User: What surface of the target does this nanobody cover?

Target, an RHS repeat protein from Betaproteobacteria, possibly a single domain: MTTHAPATLRHFVTYTGVSLPLRLTTPLEASDLQNRITFYRAYYNAQDQLTDVEKVVYGEIESSHHYLYHANGTLQQARIVVVADEETTLMTFAEDGTLLSTETIA

Starting nanobody: EVQLVESGGGLVQPGGSLTLSCAASGFTEDPLQEAWYRQAPGKKRELVAGISSDGSTHYMDSVKGRFTISRDNAKNSVYLQMNSLRAEDTAVYYCARGVLDRDTMAYFMHWGQGTLVTVSS

Here is the predicted structure of the unmutated complex.
Amino acid sequence: MTTHAPATLRHFVTYTGVSLPLRLTTPLEASDLQNRITFYRAYYNAQDQLTDVEKVVYGEIESSHHYLYHANGTLQQARIVVVADEETTLMTFAEDGTLLSTETIA
Amino acid sequence: EVQLVESGGGLVQPGGSLTLSCAASGFTEDPLQEAWYRQAPGKKRELVAGISSDGSTHYMDSVKGRFTISRDNAKNSVYLQMNSLRAEDTAVYYCARGVLDRDTMAYFMHWGQGTLVTVSS
């Protein structure tokens, strides 16, 4: 992880499908956010890979995903936080996309 | 109410074959993963085979070449074809479906009740 590379911040209405990393859809501009109760805030690294997704509801983060990638660009790990549950789920993936393990951490 | 119902377990001789079936109902989200796990007495539950939403498959090393996972979306069902069965395959087999909750982005694993496979002469 590079802390010096600029992160790109984008906003979206929702996501689609059942895959990880989430497929965020319907981009929003900053001016669009004032009229929305719910939107998704997304951070991308210098390689244009999605590293963080936050579901924002009434101005608060309700849940989030953090993603790490294998060198070949495929998902290696997803860390899922649901704030109300005070729970973190850690999912680990093989280079071919296979889910290898899921752990729940308090 | 979500439900996963396994069937097809039973007693089979070494070298024999069985097909396990898992019918899903009541789910509103498409699965991120569908899988078969097994648990033998005194052992940890272990992933046997998985199929991802894009159709890619994974198998534990000891079953590769002998077991095949498949999915029939029209019947909302998942199958495990088990060939060349061995005594060490004896276990309760569980169907599992992992879904991402649309509202919270949380991951949930749902389980069936299990079906017993006994490989014995």
């Amino acid at each position: 992880m590079t802390t010096h590379a600029p992160a790109t911040l984008r906003h979206f209405v929702t996501y689609t499908g059942v895959s990880l990393p989430l497929r965020l859809t319907t981009p929003l501009e900053a001016s669009d956010l004032q009229n929305r109760i719910t939107f998704y805030r997304a951070y991308y690294n210098a390689q244009d890979q999605l590293t963080d997704v936050e579901k924002v509801v009434y101005g608060e983060i309700e849940s989030s995903h953090h993603y790490l990638y294998h060198a070949n660009g495929t998902l290696q790990q997803a860390r899922i936080v649901v704030v109300a549950d005070e729970e973190t789920t850690l999912m680990t993936f093989a280079e071919d996309g296979t889910l290898l393990s899921t752990e729940t951490i308090a | 109410e979500v439900q996963l119902v396994e069937s097809g377990g039973g007693l089979v001789q070494p070298g024999g074959s069985l097909t396990l079936s898992c019918a899903a109902s009541g789910f509103t989200e498409d699965p991120l993963q569908e899988a078969w796990y097994r648990q033998a007495p005194g052992k940890k539950r272990e992933l046997v085979a998985g199929i991802s939403s894009d159709g890619s498959t994974h198998y534990m090393d000891s079953v590769k070449g002998r077991f095949t996972i498949s999915r029939d979306n029209a019947k909302n069902s998942v199958y495990l074809q088990m060939n060349s069965l061995r005594a060490e395959d004896t276990a309760v087999y569980y169907c599992a479906r992992g879904v991402l909750d649309r509202d919270t982005m949380a991951y949930f694993m749902h389980w069936g009740q299990g079906t017993l496979v006994t490989v014995s002469s």

Model: It covers several beta strands and their neighboring loops, a surface that mixes hydrophobic and polar side chains. All structures and outcomes here are computed rather than measured. Numbering runs sequentially along each chain, not by an antibody scheme. Each step mutates the best binder so far, called the parent sequence.

User: True or false: changing arginine 102 to glycine in CDR3 makes binding less tight.

Model: True, it is predicted to bind less tightly. The binder's Arg102 lies against target Tyr15 and hydrogen bonds with it and with target Thr14. The glycine variant has no reliable modelled pose, so losing those side-chain contacts is only a plausible cause.

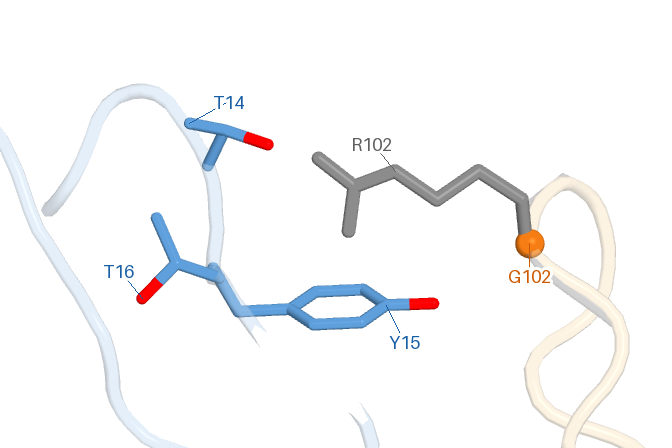
Arginine 102 to glycine, with the old side chain gray, the new residue orange and target Thr14, Tyr15 and Thr16 blue. These views use one predicted model apiece and draw its polar contacts as dashes; the text follows the consensus of the predictions, so the two can differ.

User: How does methionine 105 to glycine, also in CDR3, alter the interaction?

Model: The predicted interaction is diminished. The binder's Met105 nestles among target Tyr15, Leu22, Tyr40, Lys55, Ser63, Ser64 and His65, and its backbone hydrogen bonds to His65. The variant cannot be placed confidently, but glycine presumably leaves this pocket empty.

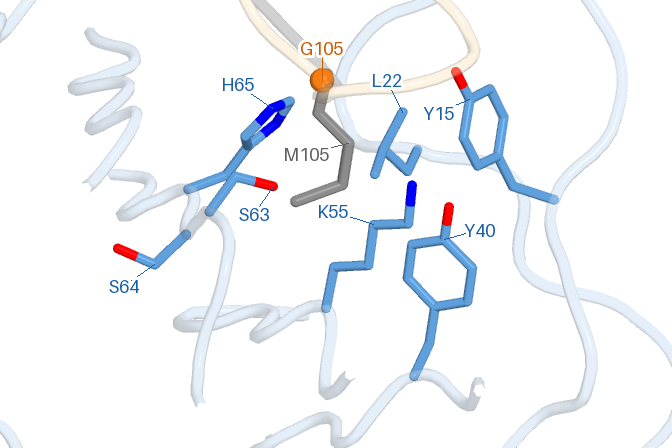
Methionine 105 to glycine, among target residues including Tyr15, Leu22, Tyr40 and His65.

User: Can phenylalanine 108 to tyrosine out-bind the parent sequence?

Model: Yes, it is predicted to, and the mutation is carried forward. Tyrosine adds a hydroxyl to this CDR3 ring, but neither residue touches the target consistently, so the contacts do not explain the gain.

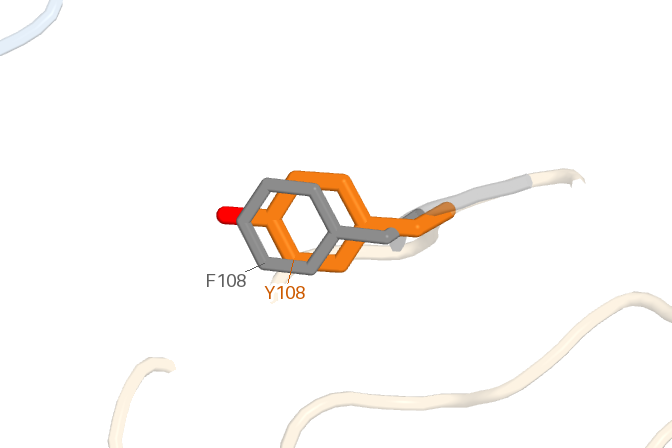
Phenylalanine 108 to tyrosine, with no target residue near enough to draw.

User: Would leucine 100 to phenylalanine in CDR3 hurt the binder's grip?

Model: Yes, it is expected to weaken binding. Leucine rests against target Tyr15 and Leu20. Phenylalanine keeps Tyr15 but trades Leu20 for target Val18, Leu22 and His65, and new contacts appear elsewhere. The larger ring may fit less comfortably despite touching more.

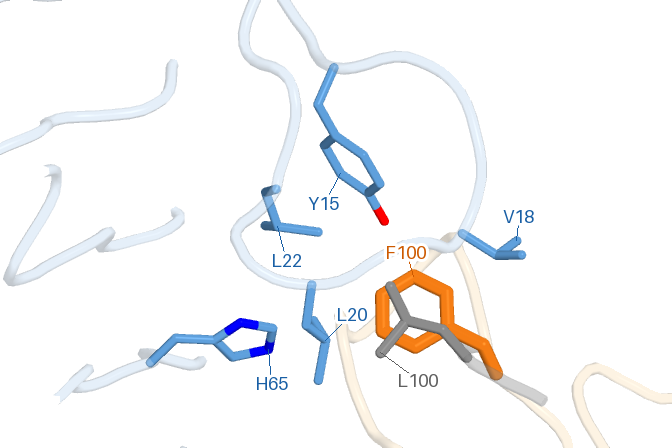
Leucine 100 to phenylalanine, with target Tyr15, Val18, Leu20, Leu22 and His65.

User: In which direction does glutamine 33 to arginine in CDR1 push binding?

Model: Downward, in the prediction. In the parent sequence, Gln33 packs against target Leu99 and hydrogen bonds to its backbone. Arginine keeps only the packing, and binder Tyr107 loses touch with Leu99. A neutral amide seems better suited to this spot.

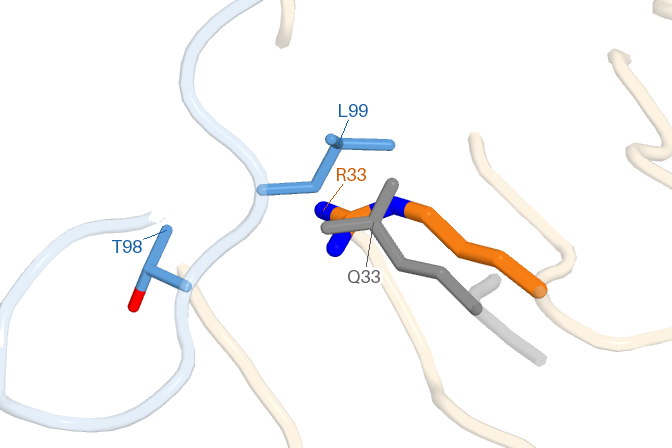
Glutamine 33 to arginine, beside target Thr98 and Leu99.

User: True or false: methionine 105 to glycine loosens binding now that the binder carries Tyr108.

Model: True, predicted binding is far weaker. Methionine fills the same target pocket as before, and glycine again yields no trustworthy pose. The long, flexible, hydrophobic side chain probably acts as an anchor.

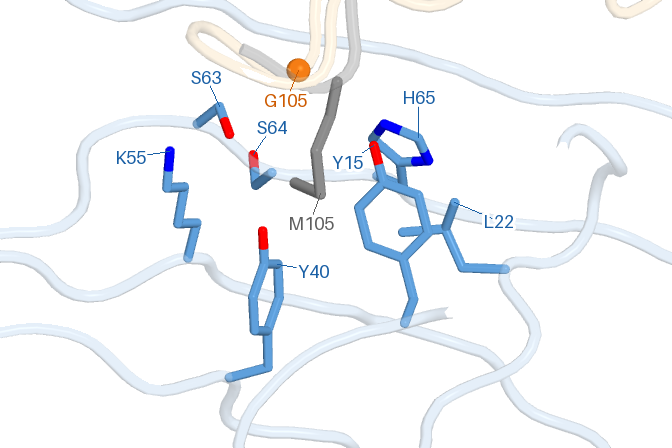
Methionine 105 to glycine, with target residues including Tyr40, Lys55, Ser63 and His65.

User: What does aspartate 30 to phenylalanine in CDR1 do to the interaction?

Model: It diminishes the computed interaction. Both residues lean on target Val18, so the aromatic ring finds no new partner. The contacts offer no clear reason for the decline.

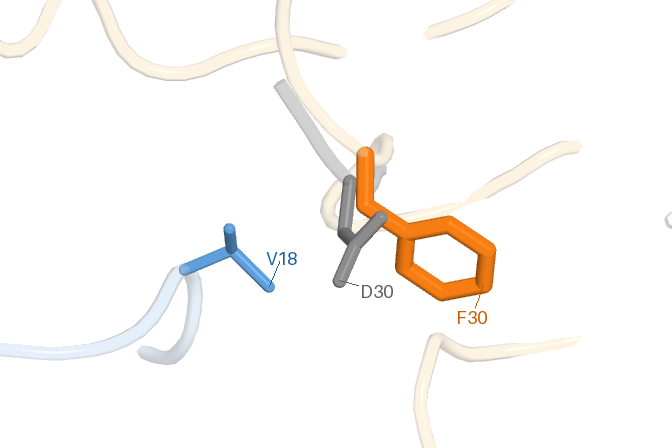
Aspartate 30 to phenylalanine, beside target Val18.

User: Can serine 56 to aspartate in CDR2 beat the parent sequence?

Model: No, the prediction is roughly a tie, and serine stays. Serine only grazes target Asp96 and aspartate makes no lasting contact, suggesting that this position contributes little.

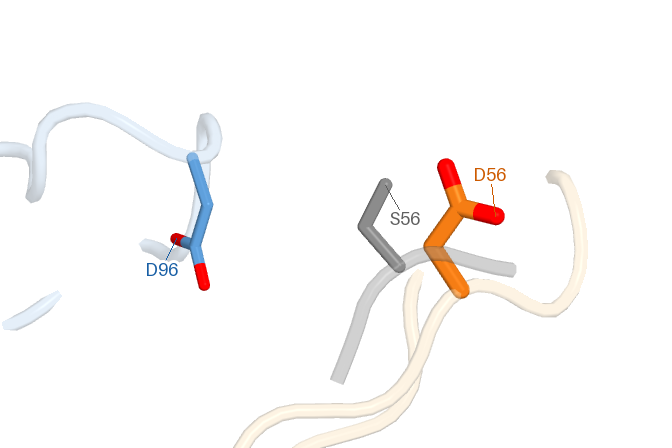
Serine 56 to aspartate, near target Asp96.

User: Would serine 52 to arginine together with serine 53 to histidine, both in CDR2, hurt the grip?

Model: No, the pair improves the predicted grip, and both join the parent sequence. The serines merely brush the target. Arg52 forms a salt bridge with target Asp96, hydrogen bonds to its backbone and to target Thr98, and lies along Gly97 and Thr98. His53 packs against target Val18.

Elsewhere, binder His58 gains a hydrogen bond to target Asp96, while binder Leu100 leaves target Leu20. The longer side chains appear to span gaps that serine cannot, though neither mutation can be credited alone.

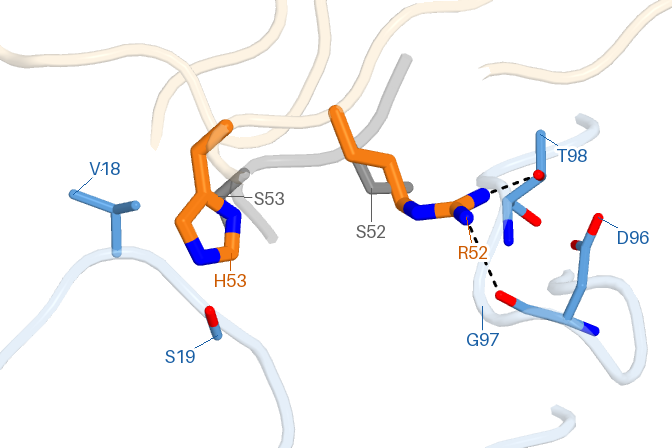
Serine 52 to arginine and serine 53 to histidine, with target Val18, Ser19, Asp96, Gly97 and Thr98.

User: Which way does glutamine 33 to lysine move binding?

Model: Sharply downward, as computed. Glutamine hydrogen bonds to the backbone of target Leu99, whereas lysine gives no dependable pose to inspect. As with arginine, a positive charge may sit poorly against that leucine.

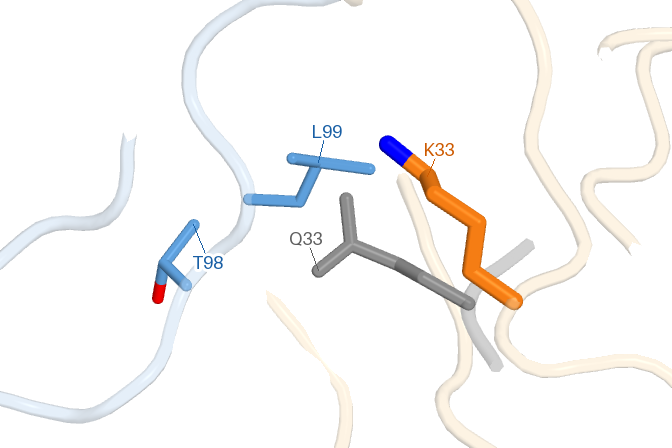
Glutamine 33 to lysine, beside target Thr98 and Leu99.

User: True or false: the arginine 102 to leucine variant binds less tightly than the parent sequence.

Model: True, and by a wide predicted margin. Leucine keeps arginine's backbone hydrogen bond to target Tyr15 and even adds packing there, so the local contacts do not explain the drop. Farther off, binder Gln33 and Leu47 lose packing against target Leu99 and Leu100, respectively, and binder Arg52 loses its bond to the target's Asp96 backbone. The whole binder may sit differently.

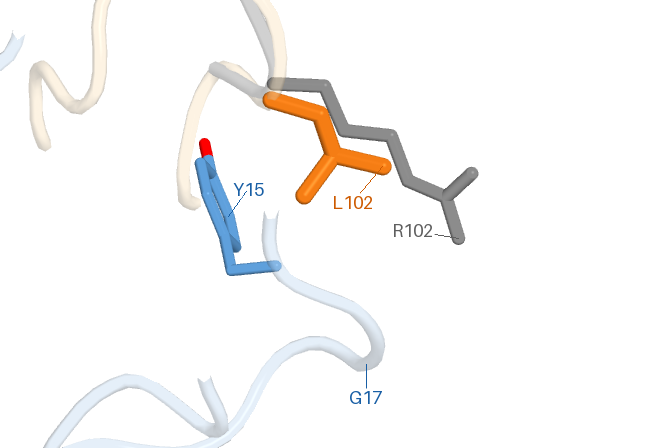
Arginine 102 to leucine, with target Tyr15 and Gly17.

User: How does glycine 98 to valine in CDR3 alter the interaction?

Model: The modelled interaction is greatly enhanced, and valine is carried forward. Glycine has no stable contact, while valine reaches target Leu99. It plausibly fills a hydrophobic gap, and its branched side chain may stiffen the loop.

Other contacts shift too. Binder Leu100, Arg102 and Thr104 gain contacts with target Tyr15, Gly17 and Val82, respectively. Binder Leu32 leaves target Leu20, and binder Tyr107 leaves target Leu99 and Thr102.

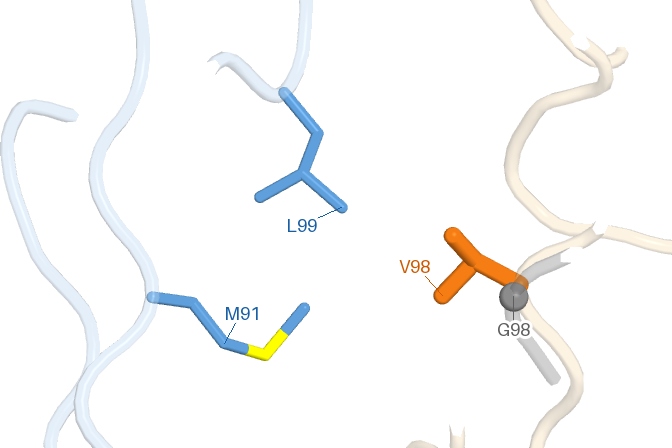
Glycine 98 to valine, with target Met91 and Leu99.

User: Would glutamine 33 to valine hurt the binder's hold?

Model: Yes, it is predicted to weaken it. Valine still touches target Leu99, but its side chain cannot hydrogen bond to that residue's backbone, which is the likely cost. Binder Leu47 also loses contact with target Leu100.

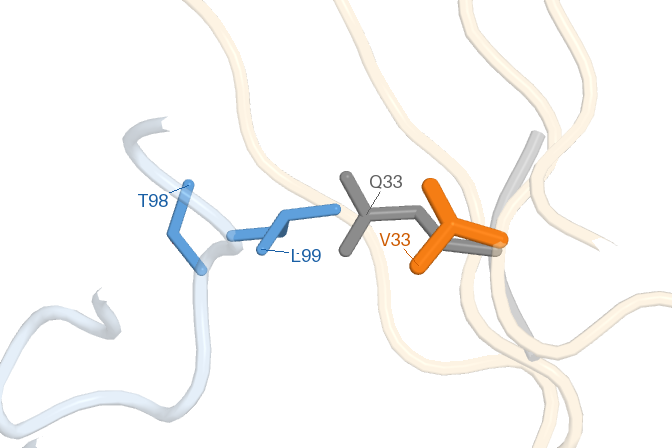
Glutamine 33 to valine, beside target Thr98 and Leu99.

User: In which direction does aspartate 103 to serine in CDR3 push binding?

Model: Downward, by prediction. Both residues hydrogen bond to target Lys55 through their backbone, but only aspartate adds a salt bridge. That points to the negative charge as the useful feature.

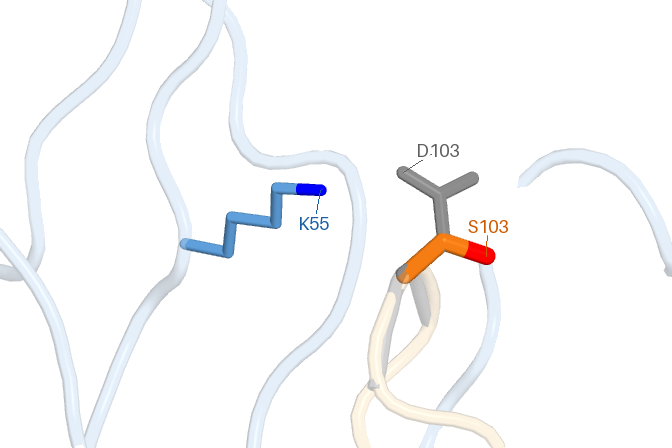
Aspartate 103 to serine, beside target Lys55.

User: True or false: glutamine 33 to leucine makes binding less tight.

Model: True, computed binding is weaker. Leucine is close to glutamine in size and keeps the packing against target Leu99, yet loses the hydrogen bond. Binder Leu47, His58 and Val98 also lose contacts. Similar bulk apparently cannot replace the amide.

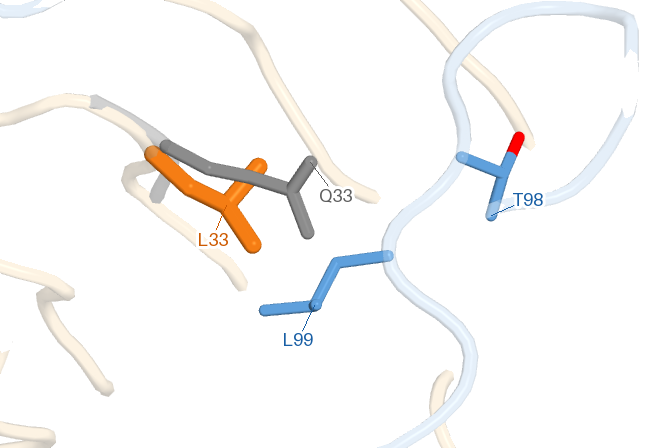
Glutamine 33 to leucine, beside target Thr98 and Leu99.

User: How do threonine 57 to isoleucine and histidine 58 to tyrosine, together in CDR2, alter the interaction?

Model: They diminish the predicted interaction. Threonine skims target Asp96, and isoleucine has no steady partner. Histidine packs against and hydrogen bonds to target Asp96 and Thr98, whereas tyrosine retains only the Thr98 packing. The lost hydrogen bonds are a likely cause, but this step cannot separate the mutations.

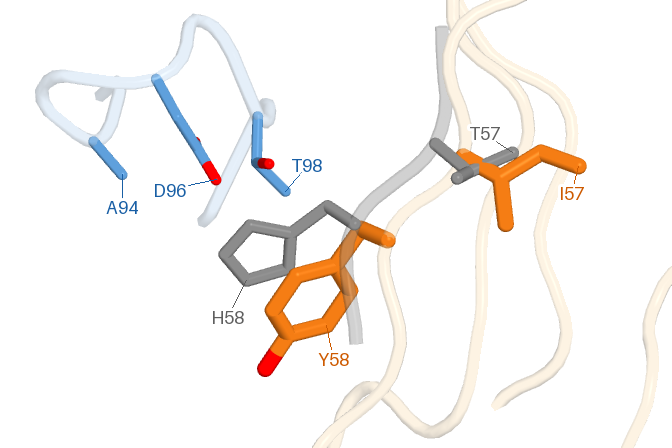
Threonine 57 to isoleucine and histidine 58 to tyrosine, with target Ala94, Asp96 and Thr98.

User: Which design is best overall?

Model: The one combining phenylalanine 108 to tyrosine, serine 52 to arginine, serine 53 to histidine and glycine 98 to valine. It is predicted to bind far better than the start, with a confidently modelled interface.

Its sequence: EVQLVESGGGLVQPGGSLTLSCAASGFTEDPLQEAWYRQAPGKKRELVAGIRHDGSTHYMDSVKGRFTISRDNAKNSVYLQMNSLRAEDTAVYYCARVVLDRDTMAYYMHWGQGTLVTVSS

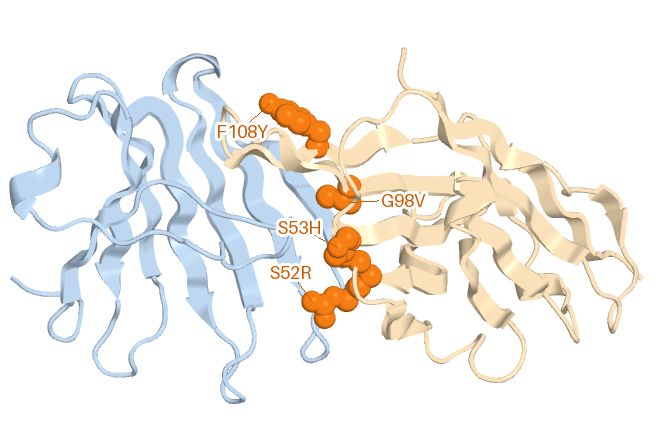
The final complex, with the target pale blue, the binder pale orange and the side chains that differ from the start as orange spheres.

User: What does this target want from a binder?

Model: In CDR3, the predictions favor Met105 in the pocket lined by target Tyr15, Leu22 and Tyr40, a compact hydrophobic Val98 against target Leu99, and an acidic Asp103 facing target Lys55. They also prefer binder Leu100 and Arg102 beside target Tyr15, and binder Tyr108 for reasons that remain unclear.

In the other loops, they favor the neutral amide of Gln33 at the target's Leu99 backbone, Arg52 and His58 as hydrogen-bond partners for target Asp96 and Thr98, and His53, assessed only alongside Arg52, against target Val18.

They disfavor glycine at binder positions 102 and 105, leucine at 102, phenylalanine at 30 or 100, serine at 103, positive or purely hydrophobic side chains at 33, and isoleucine 57 paired with tyrosine 58. Added bulk seems most useful where a small residue falls short of the target, and risky where it replaces a hydrogen bond.